An arginine projecting from a strand was the landmark of this site on a bacterial peptidyl-prolyl cis-trans isomerase, standing beside a hydrophobic pocket rimmed by polar loops. The binder was an 83-residue helical minibinder. All structures and binding outcomes here came from computer prediction, and none was measured.

Target sequence: MSKQVQFETTAGTIVIELDAERAPVTVANFLDYVKKGHYDGTIFHRVIKGFMIQGGGFEPGMKQKPTGEGIENEAKNGLRNQRYTLAMARTSDPHSASAQFFINTSDNGFLDNDRAQDGWGYAVFGKVVSGTEVVDLIERARTGRNGGHNDVPLEDVRIDRATEVV

Starting binder sequence: MEERVEELLRVLGEKTKEAIDYVSEALEELEEYVSEETAEKIRDLRMLLYFVRDEGGEKLEERIERYMEYLERIREDIRRESR

Folding the sequences together gives this model.
Amino acid sequence: MSKQVQFETTAGTIVIELDAERAPVTVANFLDYVKKGHYDGTIFHRVIKGFMIQGGGFEPGMKQKPTGEGIENEAKNGLRNQRYTLAMARTSDPHSASAQFFINTSDNGFLDNDRAQDGWGYAVFGKVVSGTEVVDLIERARTGRNGGHNDVPLEDVRIDRATEVV
Amino acid sequence: MEERVEELLRVLGEKTKEAIDYVSEALEELEEYVSEETAEKIRDLRMLLYFVRDEGGEKLEERIERYMEYLERIREDIRRESR
């Protein structure tokens, strides 16, 4: 019962397998954003080398895209923030994730629920099953400040299209 | 080394983006002077600080307080290693 999403990006194609059994609320929410075209035209707007790449919230020019309400944090689901897994980005409120996600580029166990300093951590909901080399290419992007944002790739890495693979 | 971390705890307690930046840069320098295990904890804390710097939210100060507790534990590790 695995579901997959394909990101066609300016750096190449990434295919993600989603874990609806362990992260049902998160996966349903993510697929809703995919189906309504939310991720199309968004960029990987935050890249921290040796850590993760983050996307799904901004369009070119750091134009923030509107989202709905936050979802419950499913970080207690037993999935680990291992390299090439996807987790939901959020604010300091553990139950604030909506559309933004990140892809771990290292084993980031300090983000897991049982090790997290804030008592919650970040909810893993899937993993890259094709295109890990594309993720690594994005991780190596040169970054700088853009307005009030840090770690922004100097040249946009855009998701041209996000689609459910059937 | 403990005195440097004590200073960083005070600065981080200001709970501003500028304080986070200062502490993160200073922590990177400390990685060279501690055990590999402690350096890994310092790197993890640096990543957490970078991660939350731009996230904001009403609970940011509570998160920073937890990170200050983590930095305190790192100070304890450094004390043990320094004999």
């Amino acid at each position: 019962m695995s579901k997959q999403v394909q990101f066609e990006t300016t750096a190449g194609t990434i295919v993600i397998e989603l874990d609806a059994e362990r992260a049902p609320v998160t996966v349903a929410n993510f697929l809703d954003y995919v189906k309504k075209g939310h991720y199309d035209g968004t960029i990987f707007h935050r890249v921290i080398k040796g850590f993760m790449i983050q996307g799904g919230g901004f369009e070119p020019g750091m134009k923030q895209k509107p989202t709905g309400e936050g979802i419950e944090n499913e970080a207690k689901n037993g999935l680990r923030n291992q390299r090439y897994t996807l987790a939901m980005a959020r604010t300091s409120d553990p139950h604030s994730a909506s559309a933004q996600f990140f892809i771990n580029t290292s084993d980031n166990g300090f983000l897991d629920n049982d090790r997290a300093q804030d008592g919650w951590g970040y909810a893993v909901f899937g993993k890259v099953v094709s295109g890990t080399e594309v993720v690594d290419l994005i991780e190596r992007a040169r970054t700088g400040r853009n307005g009030g944002h840090n770690d922004v790739p100097l040249e946009d890495v855009r998701i041209d299209r996000a689609t459910e693979v059937v | 080394m403990e005195e440097r971390v004590e200073e960083l705890l005070r600065v981080l307690g200001e709970k501003t983006k500028e304080a986070i930046d200062y502490v993160s840069e200073a922590l990177e320098e400390l990685e060279e002077y501690v055990s590999e295990e402690t350096a890994e904890k310092i790197r993890d804390l640096r990543m957490l600080l970078y991660f939350v710097r731009d996230e904001g939210g009403e609970k940011l100060e509570e998160r920073i307080e937890r990170y200050m507790e983590y930095l305190e534990r790192i100070r304890e590790d450094i004390r043990r290693e320094s004999r």

That arginine, target R46, hydrogen-bonded to the binder's third helix, while the following loop and fourth helix met the target's rim. Each variant was built on the baseline, the best design up to that point.

## Variant 1: K59S

Binder K59, in helix 4, lay against target S92 and D93 and hydrogen-bonded to S92 through its backbone. Judged against the baseline, the K59S variant's predicted hold was looser.

The serine only grazed S92, and binder L60 lost its backbone bond to that residue. Shortening the side chain may have unsettled this end of the helix. K59 stayed.

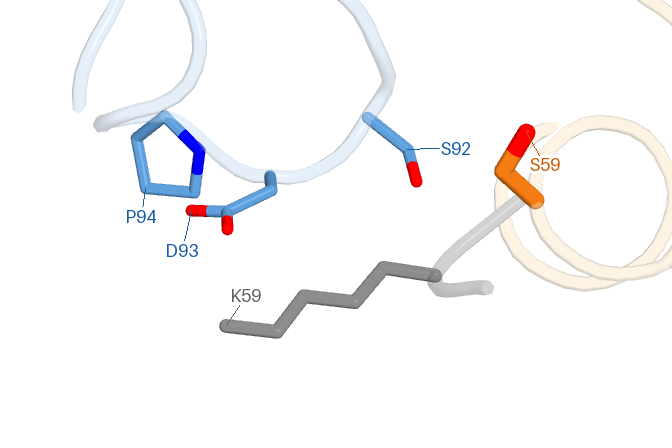
K59S beside target S92, D93 and P94, with the old side chain gray, the new one orange and target residues blue. Each close-up shows one of several predicted models, with close polar atoms joined by dashes; the text follows the consensus of the predictions, so the two can differ.

## Variant 2: L60S/R63D

Binder L60 bonded to target S92 through its backbone. R63, a turn along, touched S92, formed a salt bridge with target D118 and hydrogen-bonded to Y122, but sat near the like-charged R90. The model suggested that L60S/R63D hindered recognition of the target.

S60 made no lasting contact, D63 merely brushed S92, and binder G56 lost its bonds to S92. An acid near D118 was plausibly unwelcome, though losing the leucine could also have mattered. Neither replacement was kept.

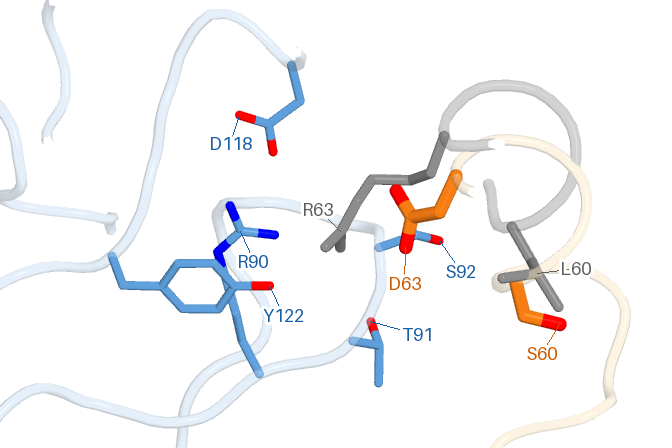
R63D and L60S near target R90, S92, D118 and Y122.

## Variant 3: Y50W/D54H

Binder Y50, in helix 3, rested on target I48 and bonded to R46 through its backbone. D54, in the loop, hydrogen-bonded to target N150, including its backbone. Against the baseline, Y50W/D54H likely lost on binding by a wide margin.

No reliable bound arrangement emerged. Either larger ring might have crowded the interface, and histidine could not reproduce a carboxylate's bonding. Both were discarded.

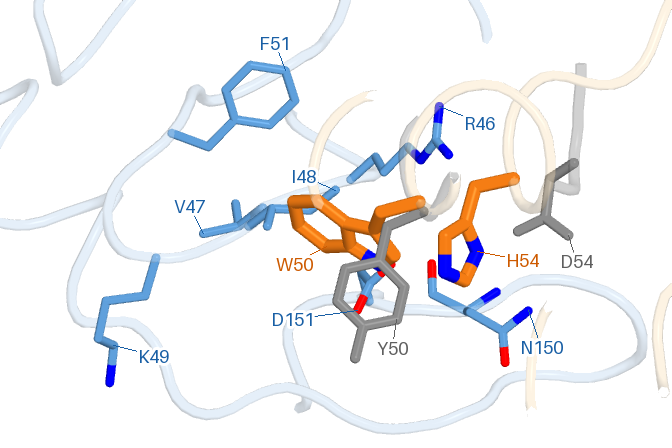
Y50W and D54H, laid onto the earlier design's pose, near target R46, I48 and N150.

## Variant 4: K59S/R63M

Binder K59 contacted target S92 and D93, while R63 reached S92, D118 and Y122 close to the positive R90. Once K59S/R63M was in the sequence, predicted affinity was higher.

S59 now hydrogen-bonded to S92, including its backbone, and M63 leaned on the same residue. The backbone bonds from binder G56 and L60 disappeared. Since K59S alone had lost, a neutral residue at 63 perhaps relieved repulsion from R90 and let the serine settle. This pair became the baseline.

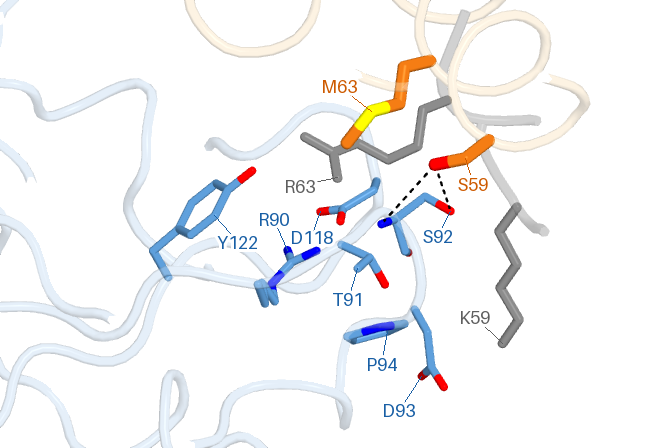
R63M and K59S near target R90, S92, D93, D118 and Y122.

## Variant 5: D54E/D77E

Binder D54 touched target H149 and hydrogen-bonded to N150, whereas D77, late in helix 4, had no steady partner. The D54E/D77E variant's computed hold was far looser than the baseline's.

E54 kept a bond to the N150 backbone and reached H149 and R46. However, binder R53 lost its salt bridge with target D151 and approached the positive R145. E77 still made no lasting contact. The longer acid at 54 probably displaced the loop, although it was not tested alone. Both aspartates stayed.

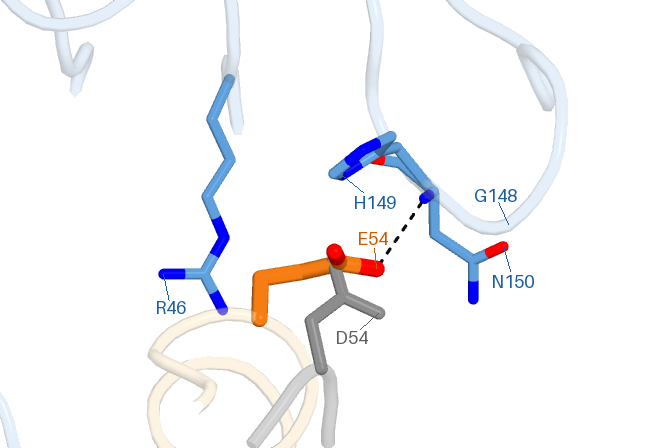
D54E beside target R46, H149 and N150.

## Variant 6: Y50F

Binder Y50 lay on target I48, with its backbone bonded to R46. The model suggested that Y50F, which removed only the hydroxyl, severely hindered recognition.

F50 kept the same interactions, so the contacts did not explain the loss. Tyrosine was retained.

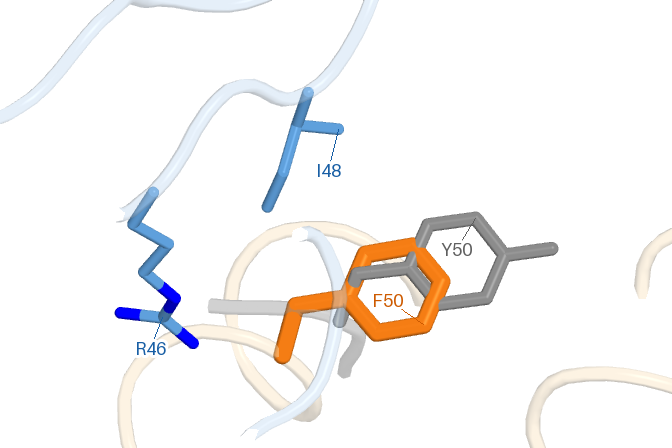
Y50F beside target R46 and I48.

## Variant 7: D44L

Binder D44, in helix 3, touched target F110 and in this baseline formed a salt bridge with R115. D44L likely lost heavily on binding.

The model could not place the binder with confidence. Leucine might have seemed a natural neighbour for F110, but this edge of the site apparently favored a short, charged side chain near R115. D44 stayed.

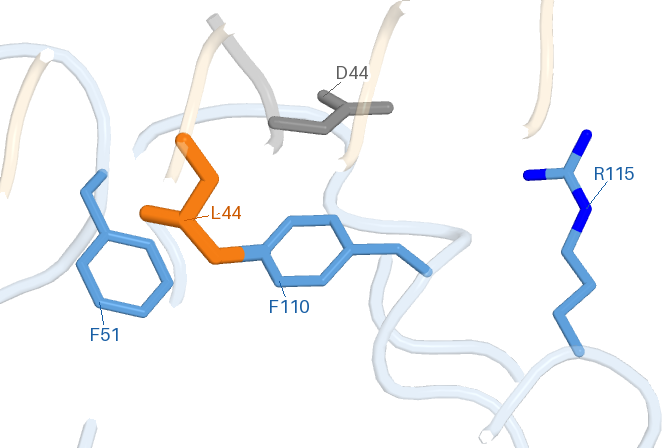
D44L near target F51, F110 and R115.

## Variant 8: D44V/E55W/E62L/Y70Q

Binder D44 met target F110 and R115, and loop residue E55 skimmed R90 and T91. In helix 4, E62 grazed target S92 and Y70 rested on Q117. With D44V/E55W/E62L/Y70Q in the sequence, expected affinity was much lower.

The complex had no dependable geometry. Losing D44 echoed the previous variant, but three acids became hydrophobic at once, so no single cause could be assigned. All four replacements were dropped.

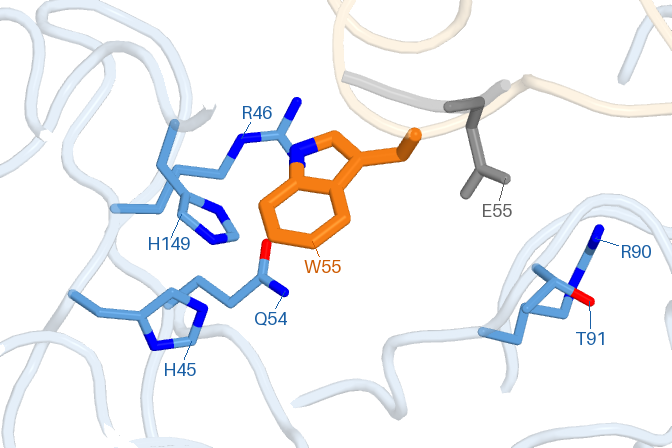
E55W, laid onto the earlier design's pose, near target R46, R90 and T91.

## Variant 9: S59K

Binder S59 hydrogen-bonded to target S92, and S59K restored the original lysine while leaving M63 in place. Judged against the baseline, the predicted hold was much looser.

K59 touched S92 without those hydrogen bonds. R63M alone therefore did not account for the earlier gain, and serine's value seemed to depend on the residue at 63. S59 stayed.

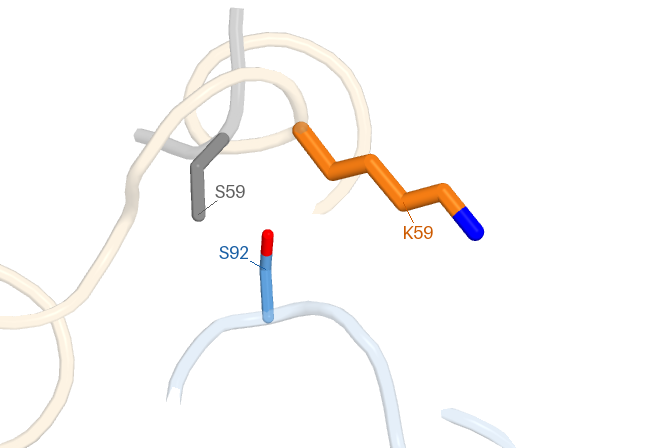
S59K beside target S92.

## Variant 10: M47Q/F51L/R66Q/R73S

Binder M47 lay against target F51 and F110. The binder's own F51 sat among target F51, M52, F102, L111 and Y122, its backbone bonded to R46. Binder R66 touched target Q117 and D118, and R73 hydrogen-bonded to Q117. The model suggested that M47Q/F51L/R66Q/R73S greatly hindered recognition.

No trustworthy complex formed. A leucine underfilling the aromatic pocket was a plausible cause, but the other replacements could have contributed. None was kept.

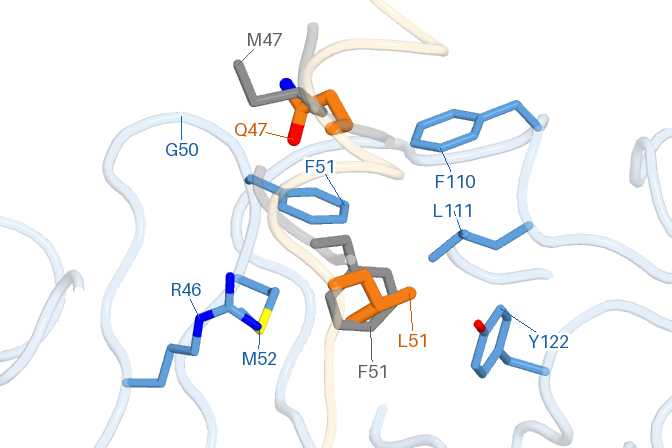
F51L and M47Q near target F51, M52, F110, L111 and Y122.

## Variant 11: D44Y/Y50V

Binder D44 contacted target F110 and R115, and Y50 contacted I48 and R46. Against the baseline, D44Y/Y50V likely lost by a large margin.

The binder's placement was uncertain. Each position had already resisted a single replacement, so losing the acid, the tyrosine or both could have been responsible. The baseline stood.

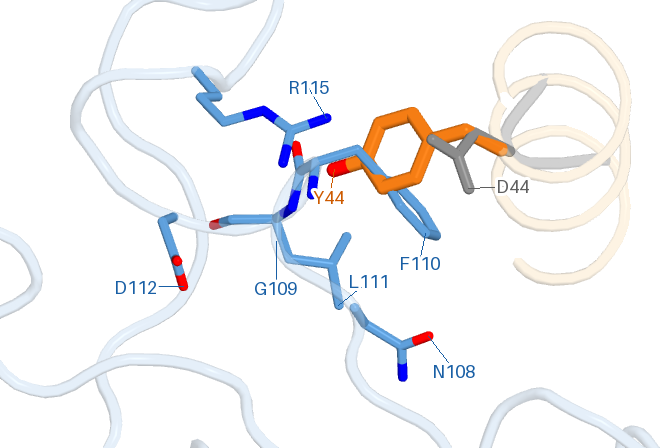
D44Y, laid onto the earlier design's pose, near target F110 and R115.

## Variant 12: M63H

Binder M63 rested against target S92. Once M63H was in the sequence, predicted affinity rose.

H63 touched the same residue, leaving the gain unexplained by contacts. A compact, polar and mostly uncharged ring may simply have suited this polar rim better. H63 joined S59 in the baseline.

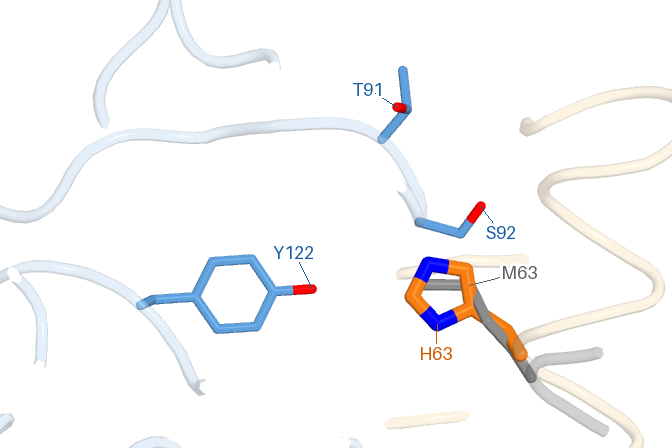
M63H near target T91, S92 and Y122.

## Variant 13: K17L/D44E/D54E/Y70L

Binder K17, in helix 2, bonded to the backbone of target G148 near the like-charged R145. D44 touched target F110, D54 engaged H149 and N150, and Y70 lay on Q117. The K17L/D44E/D54E/Y70L variant's modelled hold was far looser than the baseline's.

No convincing binding mode appeared. Both acids kept their charge, hinting that length mattered too, though K17L and Y70L were also suspects. All were discarded.

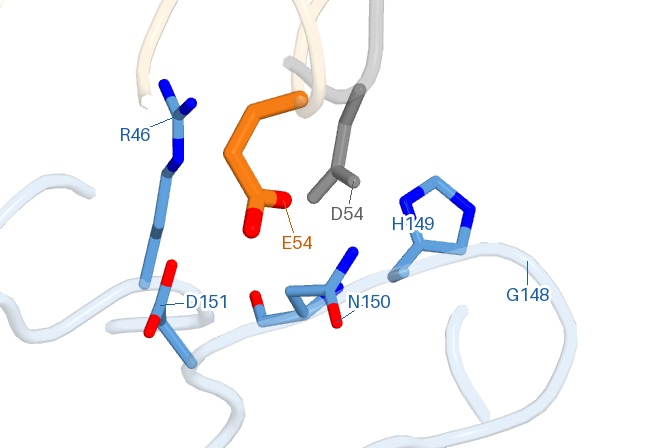
D54E, laid onto the earlier design's pose, near target H149, N150 and D151.

## Variant 14: E36P/M47K/R66V/Y70F

Binder E36, early in helix 3, had no steady target contact, while M47 touched target F51 and F110. Binder R66 met target Q117 and D118, and Y70 met Q117. The model suggested that E36P/M47K/R66V/Y70F enhanced recognition.

K47 preserved the aromatic contacts and added a hydrogen bond to the backbone of target G50. V66 and F70 kept their predecessors' partners, and P36 stayed off the interface. Lysine's greasy stem and polar tip offered a possible explanation, but no replacement was isolated. All four entered the baseline.

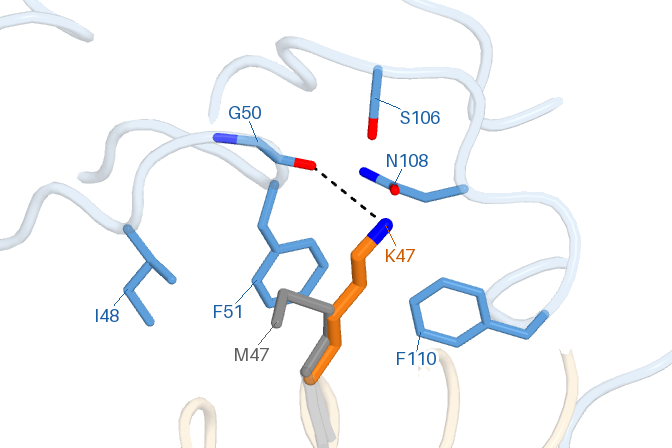
M47K near target G50, F51 and F110.

## Variant 15: D54T/S59T/H63W/F70S

Binder D54 bonded to target N150 and touched H149, close to the like-charged D151. S59 bonded to the target's S92 backbone, H63 touched S92, and F70 lay on Q117. D54T/S59T/H63W/F70S likely lost heavily to the baseline on binding.

The model found no credible docking. Removing the loop's carboxylate, adding bulk around S92 or losing the ring at 70 could each have done harm. None was kept.

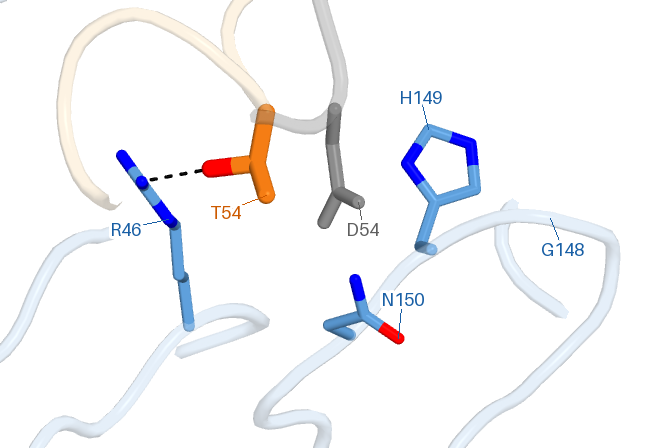
D54T near target R46, H149 and N150.

## What the predictions favored

The best design was variant 14, carrying E36P/M47K/K59S/R63H/R66V/Y70F relative to the start. Its interface was confidently modelled, and its predicted binding was far better than the starting design's.

Final binder sequence: MEERVEELLRVLGEKTKEAIDYVSEALEELEEYVSPETAEKIRDLRKLLYFVRDEGGESLEEHIEVYMEFLERIREDIRRESR

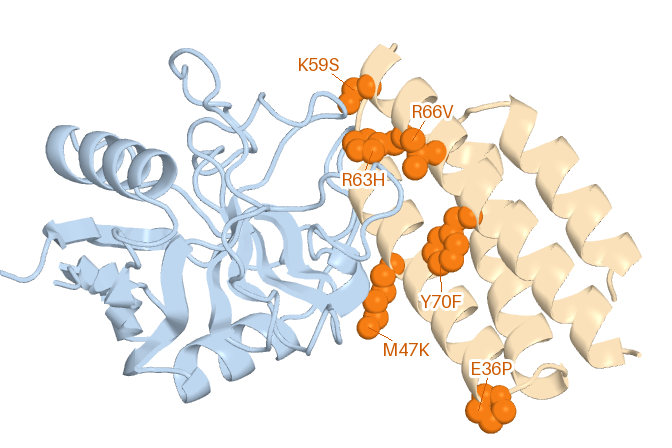
The final complex, with the target pale blue, the binder pale orange and side chains differing from the start as orange spheres.

The predictions favored an aromatic core: binder F51 among target F51, M52, F102 and Y122, with its backbone bonded to R46. Alongside it, binder K47 and L48 covered target F110, and K47 also reached the G50 backbone. Short acids flanked this core, binder D44 facing target R115 and D54 facing N150, while binder R53 paired with target D151. Target S92 was best served by serine at binder position 59 together with histidine at 63. Binder V66, F70 and R73 lined target Q117, although their individual value was untested.

The predictions argued against hydrophobic residues at binder position 44, lysine at 59 beside methionine at 63, and even the loss of Y50's hydroxyl. Every variant that replaced D54 or F51 also fared much worse, though always with other replacements present.